The target is a DNA-binding MarR family transcriptional regulator from Acetobacteraceae.

Target sequence: MSRTPSQDPSAPSAAVEEDDAPIARGATKGPLDDRLGFWLRLAQMTAFDMFNQAMSPLSLTPGRLGALLLIEAGTARRQTDLAEALRVKPPNMAVLLGGLEQEGLIRRVEDARNRRANILRLTPAGRALLRKAREREAAMETELASGLDATERAALITALRRIAERR

Starting minibinder: MSEEKIEKLEIIAEDIKESIQYFQKQLEEAIKSGNPAKIKEAVKDFIGNIEDLAEEAIRVLEE

Modelled complex:
């Protein structure tokens, strides 16, 4: 509630009219029924809730999962690279990475080519955790798409990519 | 072969060594627990870790 979408007036949906029966719950056809932006917002909120439910048994927030994925990919190997990629302020990134290290999920490796810098690597436990996360994400993705046939799913992805890639 | 690629391969080799040590520790703990599911989990995690690291090593060679 204090961080979230319920009836919190801080929610970005302030432009959406509210009544006692939220549109997503009541299947109402009101004036928002043909508005692309309205349905995109509701679909994103649903997908985000499903993500959080899928990842809670692993204690993975989006920030923690994002950090582990970037470390695995090797494209952001240092703490400053991760902070920039995730748009997290340096002190907050230090706290996040410190927690991952304390949990035995990552380790710091001295950069042989620049001994003043450390490279972040996954531990074996961290790699195992990410594989479990990918399994849960795949199951979540199947559930999210369960009301769509293969043609509808492909068309939706194509449309969403076109919208997301606009600059 | 570039010095950067050699460094990456050496880090991967160290991660493989760590994965073997981690597997040995997990297997020992699983046996002491008497829980067959923990043994299976330790083997699955080890196989997955080695597969991931082997794929990474191949990608470094193909860069």
């Amino acid at each position: 509630m204090s961080r979230t979408p319920s009836q919190d007036p801080s929610a970005p949906s302030a432009a959406v009219e509210e009544d006692d029966a939220p549109i997503a719950r009541g299947a109402t056809k009101g004036p928002l029924d043909d508005r692309l932006g309205f349905w995109l917002r509701l679909a994103q909120m649903t997908a985000f809730d499903m993500f959080n439910q899928a990842m809670s048994p692993l204690s993975l927030t989006p920030g923690r999962l994002g950090a582990l994925l970037l470390i695995e990919a090797g494209t952001a190997r240092r703490q400053t690279d991760l902070a920039e990629a995730l748009r997290v302020k340096p002190p907050n990134m230090a706290v996040l990475l410190g927690g991952l290290e304390q949990e035995g999920l990552i380790r710091r490796v001295e950069d042989a080519r620049n001994r003043r810098a450390n490279i972040l690597r996954l531990t074996p436990a961290g790699r195992a955790l990410l594989r479990k996360a990918r399994e849960r994400e795949a199951a979540m993705e199947t559930e999210l798409a369960s009301g769509l046939d293969a043609t509808e799913r492909a068309a939706l992805i194509t449309a969403l990519r076109r919208i997301a890639e606009r600059r | 072969m570039s010095e950067e690629k050699i460094e990456k391969l050496e880090i991967i080799a160290e991660d493989i060594k760590e994965s073997i040590q981690y597997f040995q520790k997990q297997l020992e703990e699983a046996i002491k627990s008497g829980n067959p599911a923990k043994i299976k989990e330790a083997v699955k995690d080890f196989i997955g870790n080695i597969e991931d690291l082997a794929e990474e090593a191949i990608r470094v060679l193909e860069e």

The structures here are computed models, and every outcome is likewise an estimate calculated from predicted interfaces; nothing has been measured in the laboratory.

The first variant is E7L, in the binder's helix 1. In the starting design, the side chain of Glu7 hydrogen-bonds to the backbone of the target's Ala112 and lies against that residue, but its negative charge also sits near the target's Asp111. The calculation finds no real difference, so the starting design remains the running best. Leu7 rests against Asp111 instead, and the salt bridge between the binder's Glu4 and the target's Arg113 disappears. Relief from the like charge may be offset by these lost polar contacts.

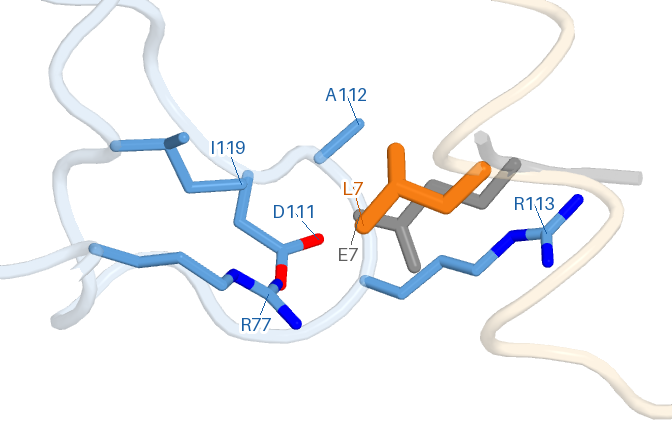
Close-up of E7L, with the old side chain in gray, the new one in orange and the target's Arg77, Asp111, Ala112, Arg113 and Ile119 in blue. In every panel, a dashed line is a polar contact in that particular model; only those that persist from model to model count as bonds in the text.

E14M also changes helix 1. Glu14 is at the edge of the interface, only just within reach of the target's Arg107. This variant comes out behind in the prediction and is not carried forward. Met14 makes no lasting contact with the target. Elsewhere, Glu4 loses its salt bridge with Arg113, the backbone of Gly48 loses its hydrogen bond to Arg131, and Asn49 loses its own bond to Arg131. Removing a negative charge near an arginine-rich surface is a plausible part of the cost.

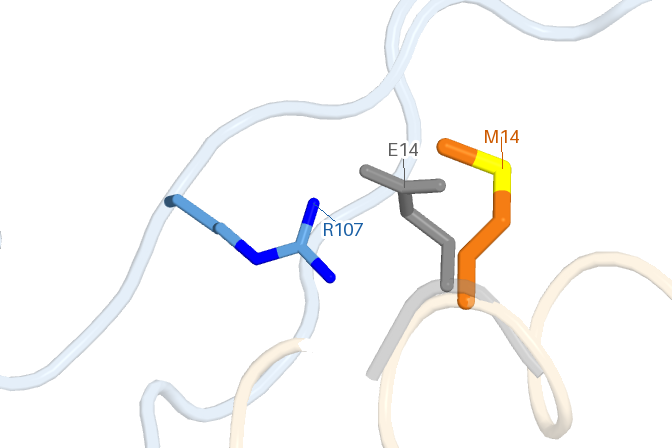
Close-up of E14M beside the target's Arg107.

The next variant combines E7R + D15L + K44M + D45L. Glu7 has the contacts already described. Asp15, in helix 1, forms salt bridges with the target's Arg107, Arg121 and Arg127. In helix 2, Lys44 pairs with Glu135, while Asp45 sits against Ala128 and its backbone hydrogen-bonds to Arg131. The combination is strongly disfavored by the calculation, and the starting design stands. The model gives no reliable placement for the variant, so its new contacts cannot be read. Three of the edits remove acidic side chains from a site rich in arginine, which may contribute, but the four effects cannot be separated.

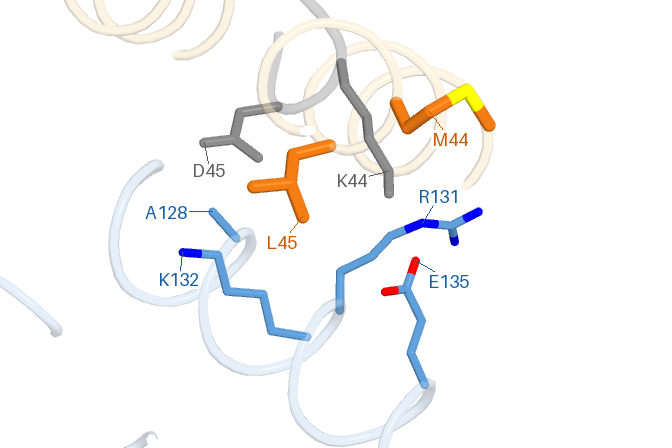
Close-up of D45L and K44M, with the target's Ala128, Arg131, Lys132 and Glu135.

D52E lengthens an acidic side chain in helix 2. Asp52 forms a salt bridge with the target's Arg131, although the target's Glu72 is an unfavorable like-charged neighbor. The edit is predicted to strengthen binding and becomes part of the running best. Glu52 keeps the bridge to Arg131, lies against that side chain, and adds a salt bridge with Arg134. Glu72 is still close by. The likely advantage is reach: the longer side chain keeps the same charge and can engage two arginines.

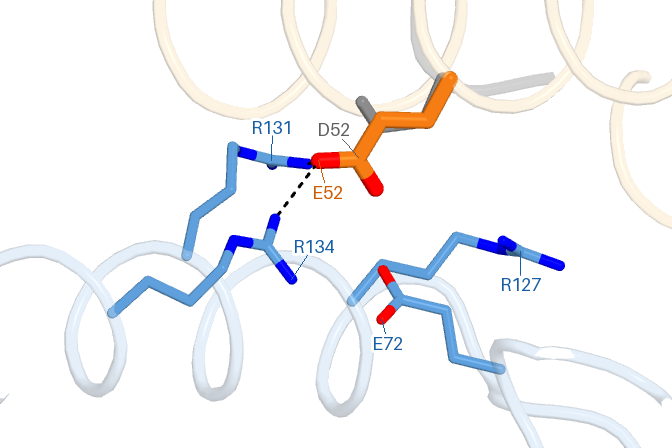
Close-up of D52E, with the target's Glu72, Arg127, Arg131 and Arg134.

With Glu52 in place, S19N is tried in helix 1, where Ser19 makes only marginal contact with the target's Pro124. The variant comes out behind, and Ser19 is retained. Yet Asn19 rests more fully against Pro124, and the binder's Asp45 gains a salt bridge with Lys132. The listed contacts do not explain the poorer prediction.

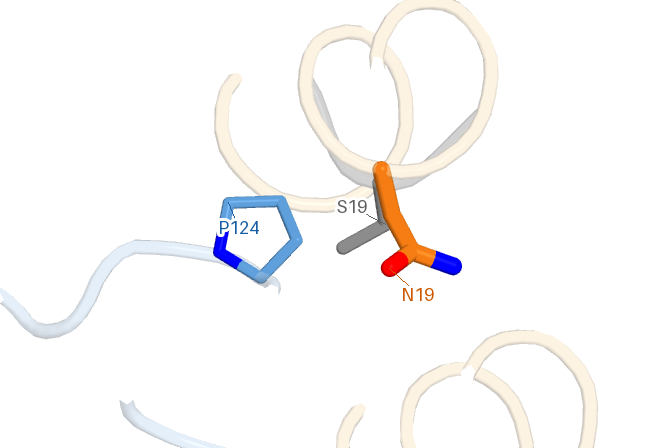
Close-up of S19N beside the target's Pro124.

N49T tests a polar position in helix 2. The side chain of Asn49 hydrogen-bonds to the backbone of the target's Pro124 and to Arg131, and also lies against Arg127. Its replacement is predicted to weaken binding, so Asn49 stays. Thr49 keeps the hydrogen bond to Arg131 but loses the other two contacts, while Glu52 no longer lies against Arg131. Threonine is smaller and lacks asparagine's amide group, which probably makes it a poorer substitute here.

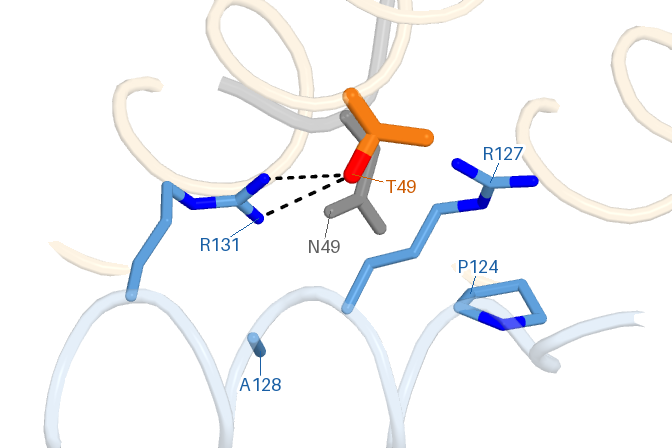
Close-up of N49T, with the target's Pro124, Arg127, Ala128 and Arg131.

Another four-part variant is E7H + I11F + D15E + E56F. In the running best, Glu7 now forms a salt bridge with Arg113 while still lying near Asp111. Ile11 rests on Arg121, Asp15 bridges Arg107, Arg121 and Arg127, and Glu56 in helix 2 bridges Arg121. The calculation puts this variant far behind, and none of its edits is kept. Its binding arrangement is not predicted reliably, so no replacement contacts can be described. Loss of the acidic group at position 56 may matter, but this combination cannot isolate it.

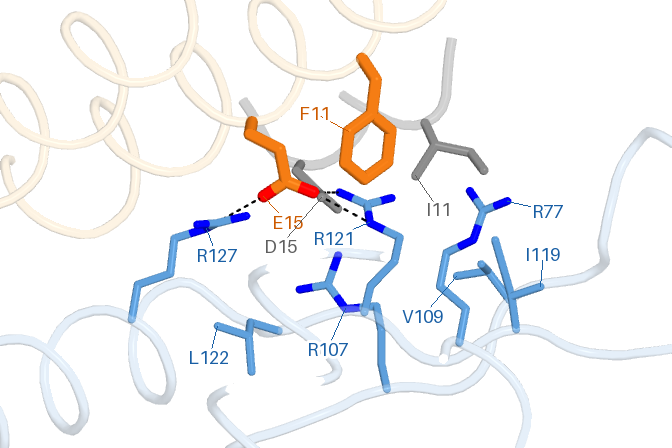
Close-up of D15E and I11F, with the target's Arg77, Arg107, Val109, Ile119, Arg121, Leu122 and Arg127.

E7F returns to position 7 alone. The Glu7 being replaced pairs with the target's Arg113 but has Asp111 as a like-charged neighbor. This variant comes out ahead in the prediction, and Phe7 joins the running best. The aromatic ring lies against Asp111, Arg113 and Ile119. Elsewhere, Lys8 and Glu56 both come up against Thr75, and Glu56 also hydrogen-bonds to it. Broader contact by the large, uncharged ring may help, though the changes elsewhere make that explanation tentative.

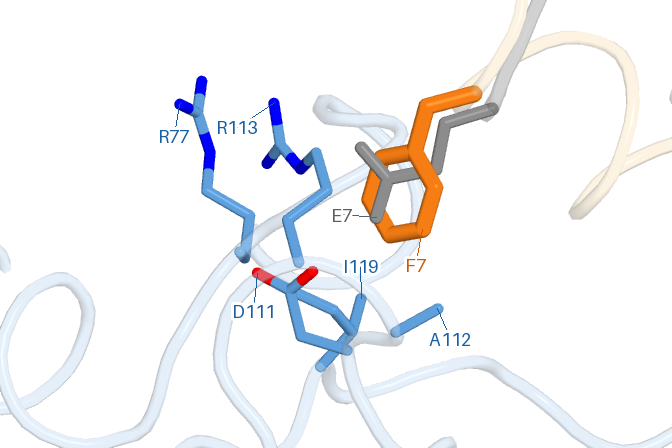
Close-up of E7F, with the target's Arg77, Asp111, Ala112, Arg113 and Ile119.

D45W places a large aromatic residue in helix 2. Asp45 sits against the target's Ala128, and its backbone hydrogen-bonds to Arg131. The edit is strongly disfavored, so Asp45 remains. Trp45 covers Pro124 and Ala128, while Ile11 gains contact with Val109 and Tyr22 with Ala128. Against these gains, the backbone bond at position 45 is lost, as are Phe7's contact with Arg113, Glu41's salt bridge with Lys132 and Asn49's bond to the backbone of Pro124. The bulk of tryptophan probably disturbs the surrounding polar contacts.

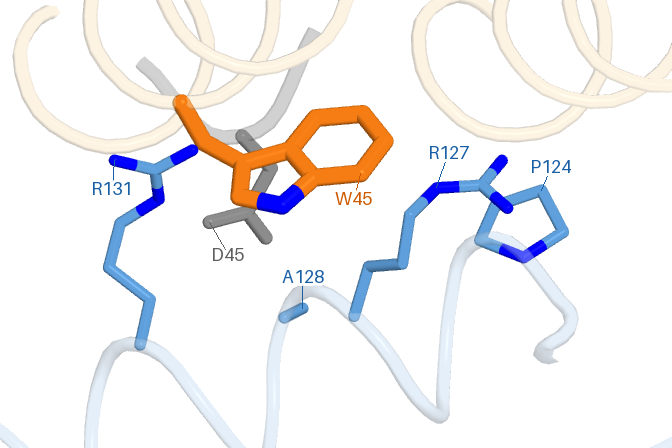
Close-up of D45W, with the target's Pro124, Arg127, Ala128 and Arg131.

E56D shortens an acidic side chain in helix 2. Glu56 bridges the target's Arg121 and both touches and hydrogen-bonds to Thr75. The calculation places the variant far behind the running best, which keeps Glu56. Asp56 forms a salt bridge with Arg127 instead, giving up Arg121 and Thr75. The charge is unchanged, so the shorter reach is the likelier problem.

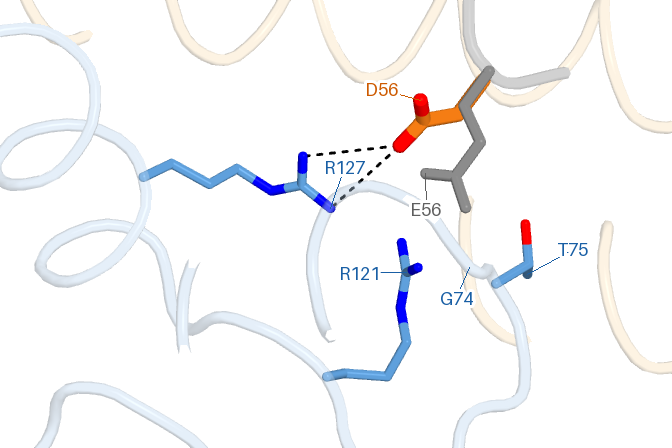
Close-up of E56D, with the target's Gly74, Thr75, Arg121 and Arg127.

The next variant joins E4D + K8R + S19N + Q24K, all in helix 1. Glu4 bridges the target's Arg113, Lys8 lies against Thr75, Ser19 only grazes Pro124, and Gln24 has no steady contact. Together, the edits are favored by the calculation, and all four are carried forward. Asp4 bridges both Arg77 and Arg113, Arg8 has the like-charged Arg77 nearby, and Asn19 rests on Pro124; Lys24 still makes no steady contact. Glu52 now lies against and bridges Arg127, no longer resting on Arg131, while Asp15 loses its bridge to Arg127 and Glu56 its bond to Thr75. The extra salt bridge at position 4 is a plausible benefit, but the gain belongs to the group.

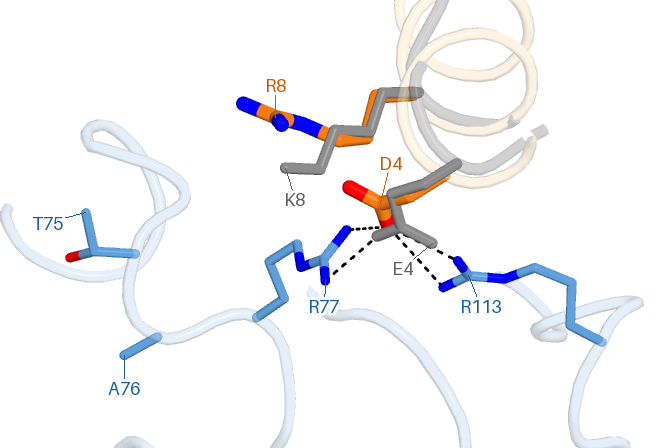
Close-up of E4D and K8R, with the target's Thr75, Ala76, Arg77 and Arg113.

F7D replaces the aromatic residue that lies against the target's Asp111, Arg113 and Ile119. The prediction is essentially unchanged, and Phe7 is retained. Asp7 forms a salt bridge with Arg113 in place of those contacts. One favorable charge pair may roughly compensate for the lost aromatic surface.

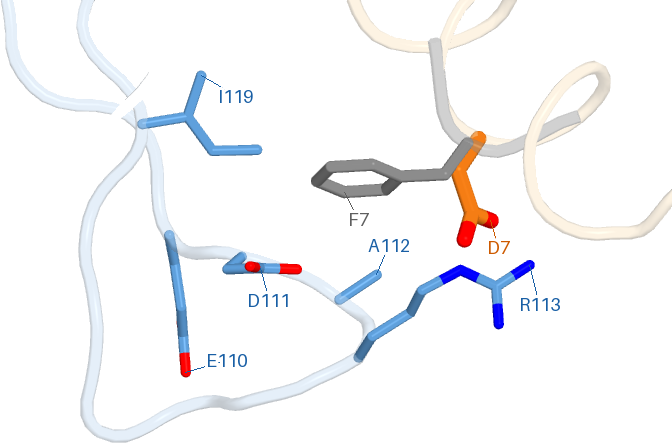
Close-up of F7D, with the target's Glu110, Asp111, Ala112, Arg113 and Ile119.

E3F alters the start of helix 1, where Glu3 makes slight contact with the target's Arg113. The variant is predicted to bind less strongly, so Glu3 stays. Phe3 lies more fully against Arg113, but the added contact brings no predicted benefit. Loss of a negative charge beside this arginine may outweigh it.

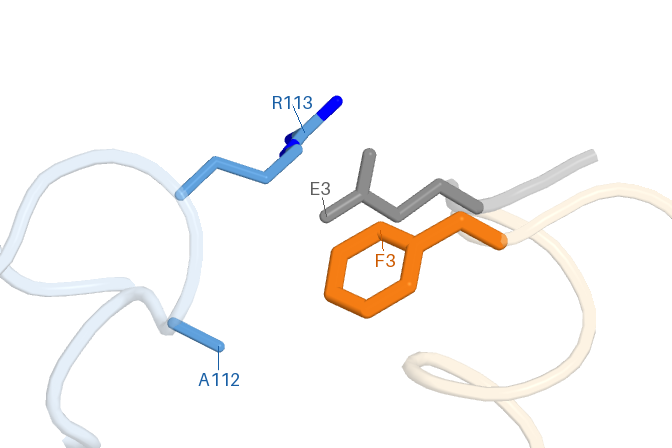
Close-up of E3F, with the target's Ala112 and Arg113.

D15L + E18R + E52R + L53I changes both helices. Asp15 bridges the target's Arg107 and Arg121; Glu18 bridges Arg107 and touches Pro124. Glu52 bridges Arg127, Arg131 and Arg134 despite the nearby Glu72, and Leu53 lies against Arg127. The combination falls far behind in the prediction and is set aside. No dependable placement emerges from which to read new contacts. Removing three acids and adding two positive charges near arginines would be expected to cause repulsion, though the edits cannot be judged separately.

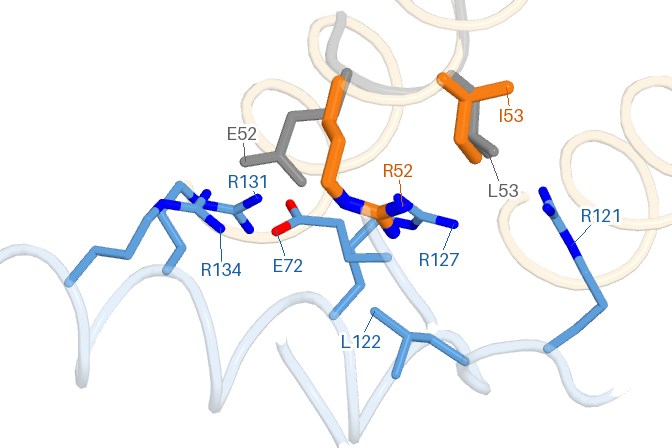
Close-up of E52R and L53I, with the variant laid onto the earlier design's pose and the target's Glu72, Arg121, Leu122, Arg127, Arg131 and Arg134 shown.

F7K + N19D + L53I + E56Y begins from Phe7's contacts with the target's Asp111, Arg113 and Ile119, Asn19's with Pro124, Leu53's with Arg127, and Glu56's salt bridge with Arg121. This variant, too, is strongly disfavored, leaving the running best unchanged. The binder shifts on the target. Lys7 has no steady contact, Asp19 bridges Arg127, Ile53 scarcely meets Arg127, and Tyr56 only brushes Glu72 and Ala73. Asp15 and Glu18 gain salt bridges with Arg127, but Asp15 loses Arg107, Ile11 loses Arg121 and Asp45 loses Ala128. The new charge pairs apparently do not make up for the combined losses.

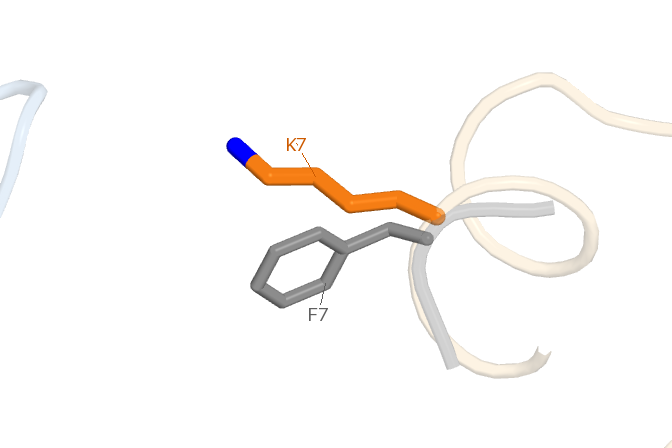
Close-up of F7K, with the old binder laid onto the new pose and no target residue near enough to be drawn.

D15E tests a longer acid by itself. Asp15 bridges the target's Arg107 and Arg121. The calculation rates the two versions about equally, and Asp15 is kept. Glu15 holds both salt bridges, adds one with Arg127 and lies against Arg121; Asp45 also gains a bridge to Lys132. Both residues supply the negative charge this position appears to use, but the contacts do not show why the additional ones bring no gain.

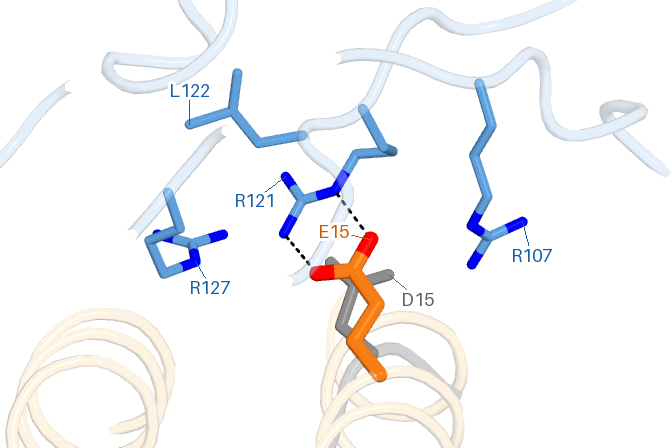
Close-up of D15E, with the target's Arg107, Arg121, Leu122 and Arg127.

L53Q exchanges a nonpolar side chain in helix 2 for a polar one. Leu53 lies against the target's Arg127. The edit is predicted to weaken binding and is not adopted. Gln53 has only slight contact with Arg127. Leucine's nonpolar surface probably suits the carbon-rich part of the arginine side chain better.

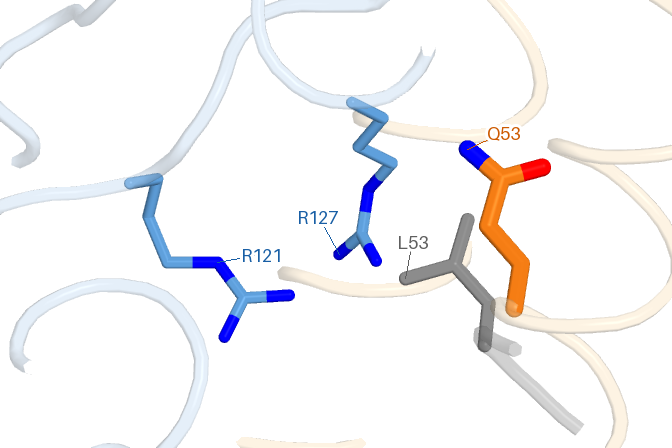
Close-up of L53Q, with the target's Arg121 and Arg127.

F7L trims the aromatic ring that touches the target's Asp111, Arg113 and Ile119. It neither gains nor loses appreciably in the prediction, so Phe7 remains. Leu7 keeps only light contact with the same three residues. Its smaller side chain may account for the looser fit, but that difference has little predicted consequence.

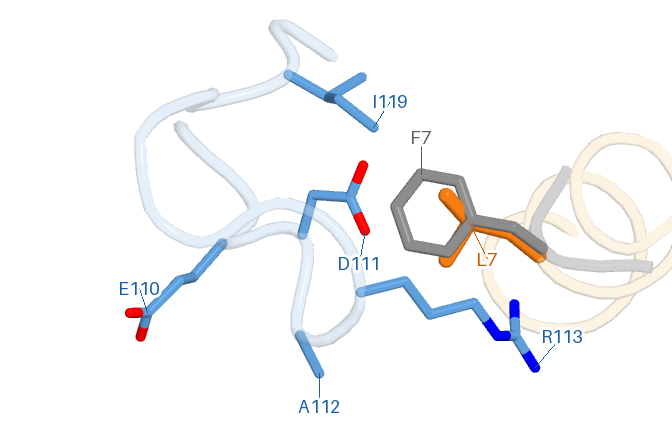
Close-up of F7L, with the target's Glu110, Asp111, Ala112, Arg113 and Ile119.

F7A removes nearly all of that side chain, and with it the contacts to the target's Asp111, Arg113 and Ile119. Again the calculation shows no meaningful change, and the running best keeps Phe7. Ala7 has no steady contact with the target. The aromatic contacts therefore seem dispensable in this version of the binder, and they do not fully explain the earlier advantage of E7F.

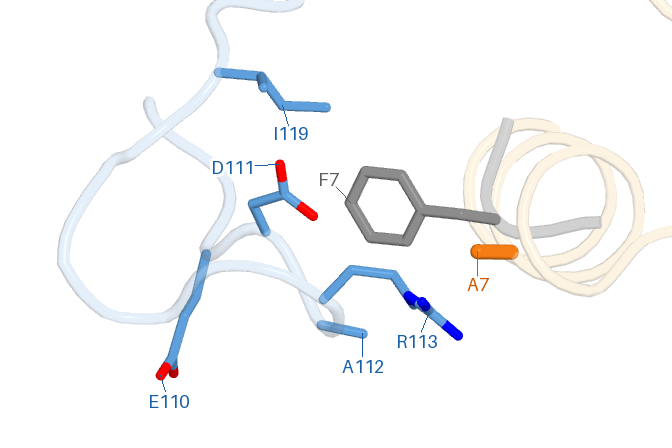
Close-up of F7A, with the target's Glu110, Asp111, Ala112, Arg113 and Ile119.

The overall best is the design carrying E4D + E7F + K8R + S19N + Q24K + D52E, which is predicted to bind far more strongly than the starting design.

Best design: MSEDKIFRLEIIAEDIKENIQYFKKQLEEAIKSGNPAKIKEAVKDFIGNIEELAEEAIRVLEE

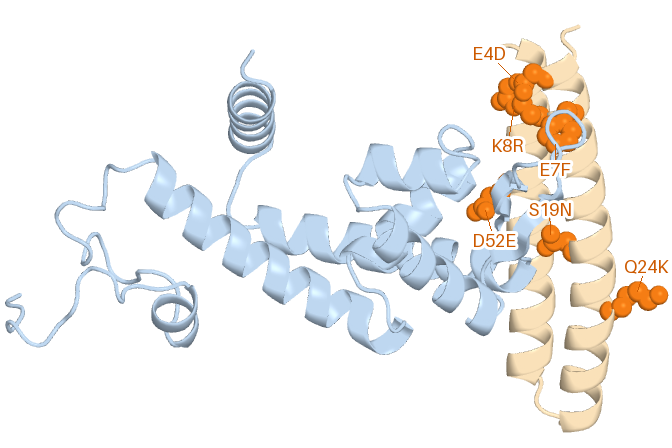
The whole complex of the best design, with the target in pale blue, the binder in pale orange and the side chains that differ from the start as orange spheres.

What this target wants, according to the predictions, is a binder that meets its arginines with well-placed acidic side chains. Position 52 favors glutamate over aspartate, with Arg127, Arg131 and Arg134 all engaged in the best design. Position 56 also favors glutamate, which reaches Arg121; shortening it is costly. At position 15 either acid serves. Asp4 bridges Arg77 and Arg113, but its benefit was seen only alongside other edits, and Glu18's role at Arg107 was never tested alone.

Between these charges, the predictions favor side chains that fit closely. Asn49 is preferred to threonine, and Leu53 to glutamine, beside Arg127. Asp45 is best left alone: tryptophan there is strongly disfavored. Position 7 is more forgiving. Phenylalanine improves on glutamate, yet aspartate, leucine and alanine do about as well once the other improvements are present. Asn19 is less settled, being unfavorable alone in an earlier design but part of a favorable group later.

The main things to avoid are giving up negative charge near the arginines, as the losses at Glu3 and Glu14 suggest, and assuming that more contact means better predicted binding. Adding positive charge there is also a poor prospect on general grounds, although the variants that did so at positions 7, 18 and 52 changed other residues too. Ile11 and Tyr22 contribute nonpolar contacts, to Arg121 and to Pro124 and Ala125 respectively, but no variant isolates how much either one matters.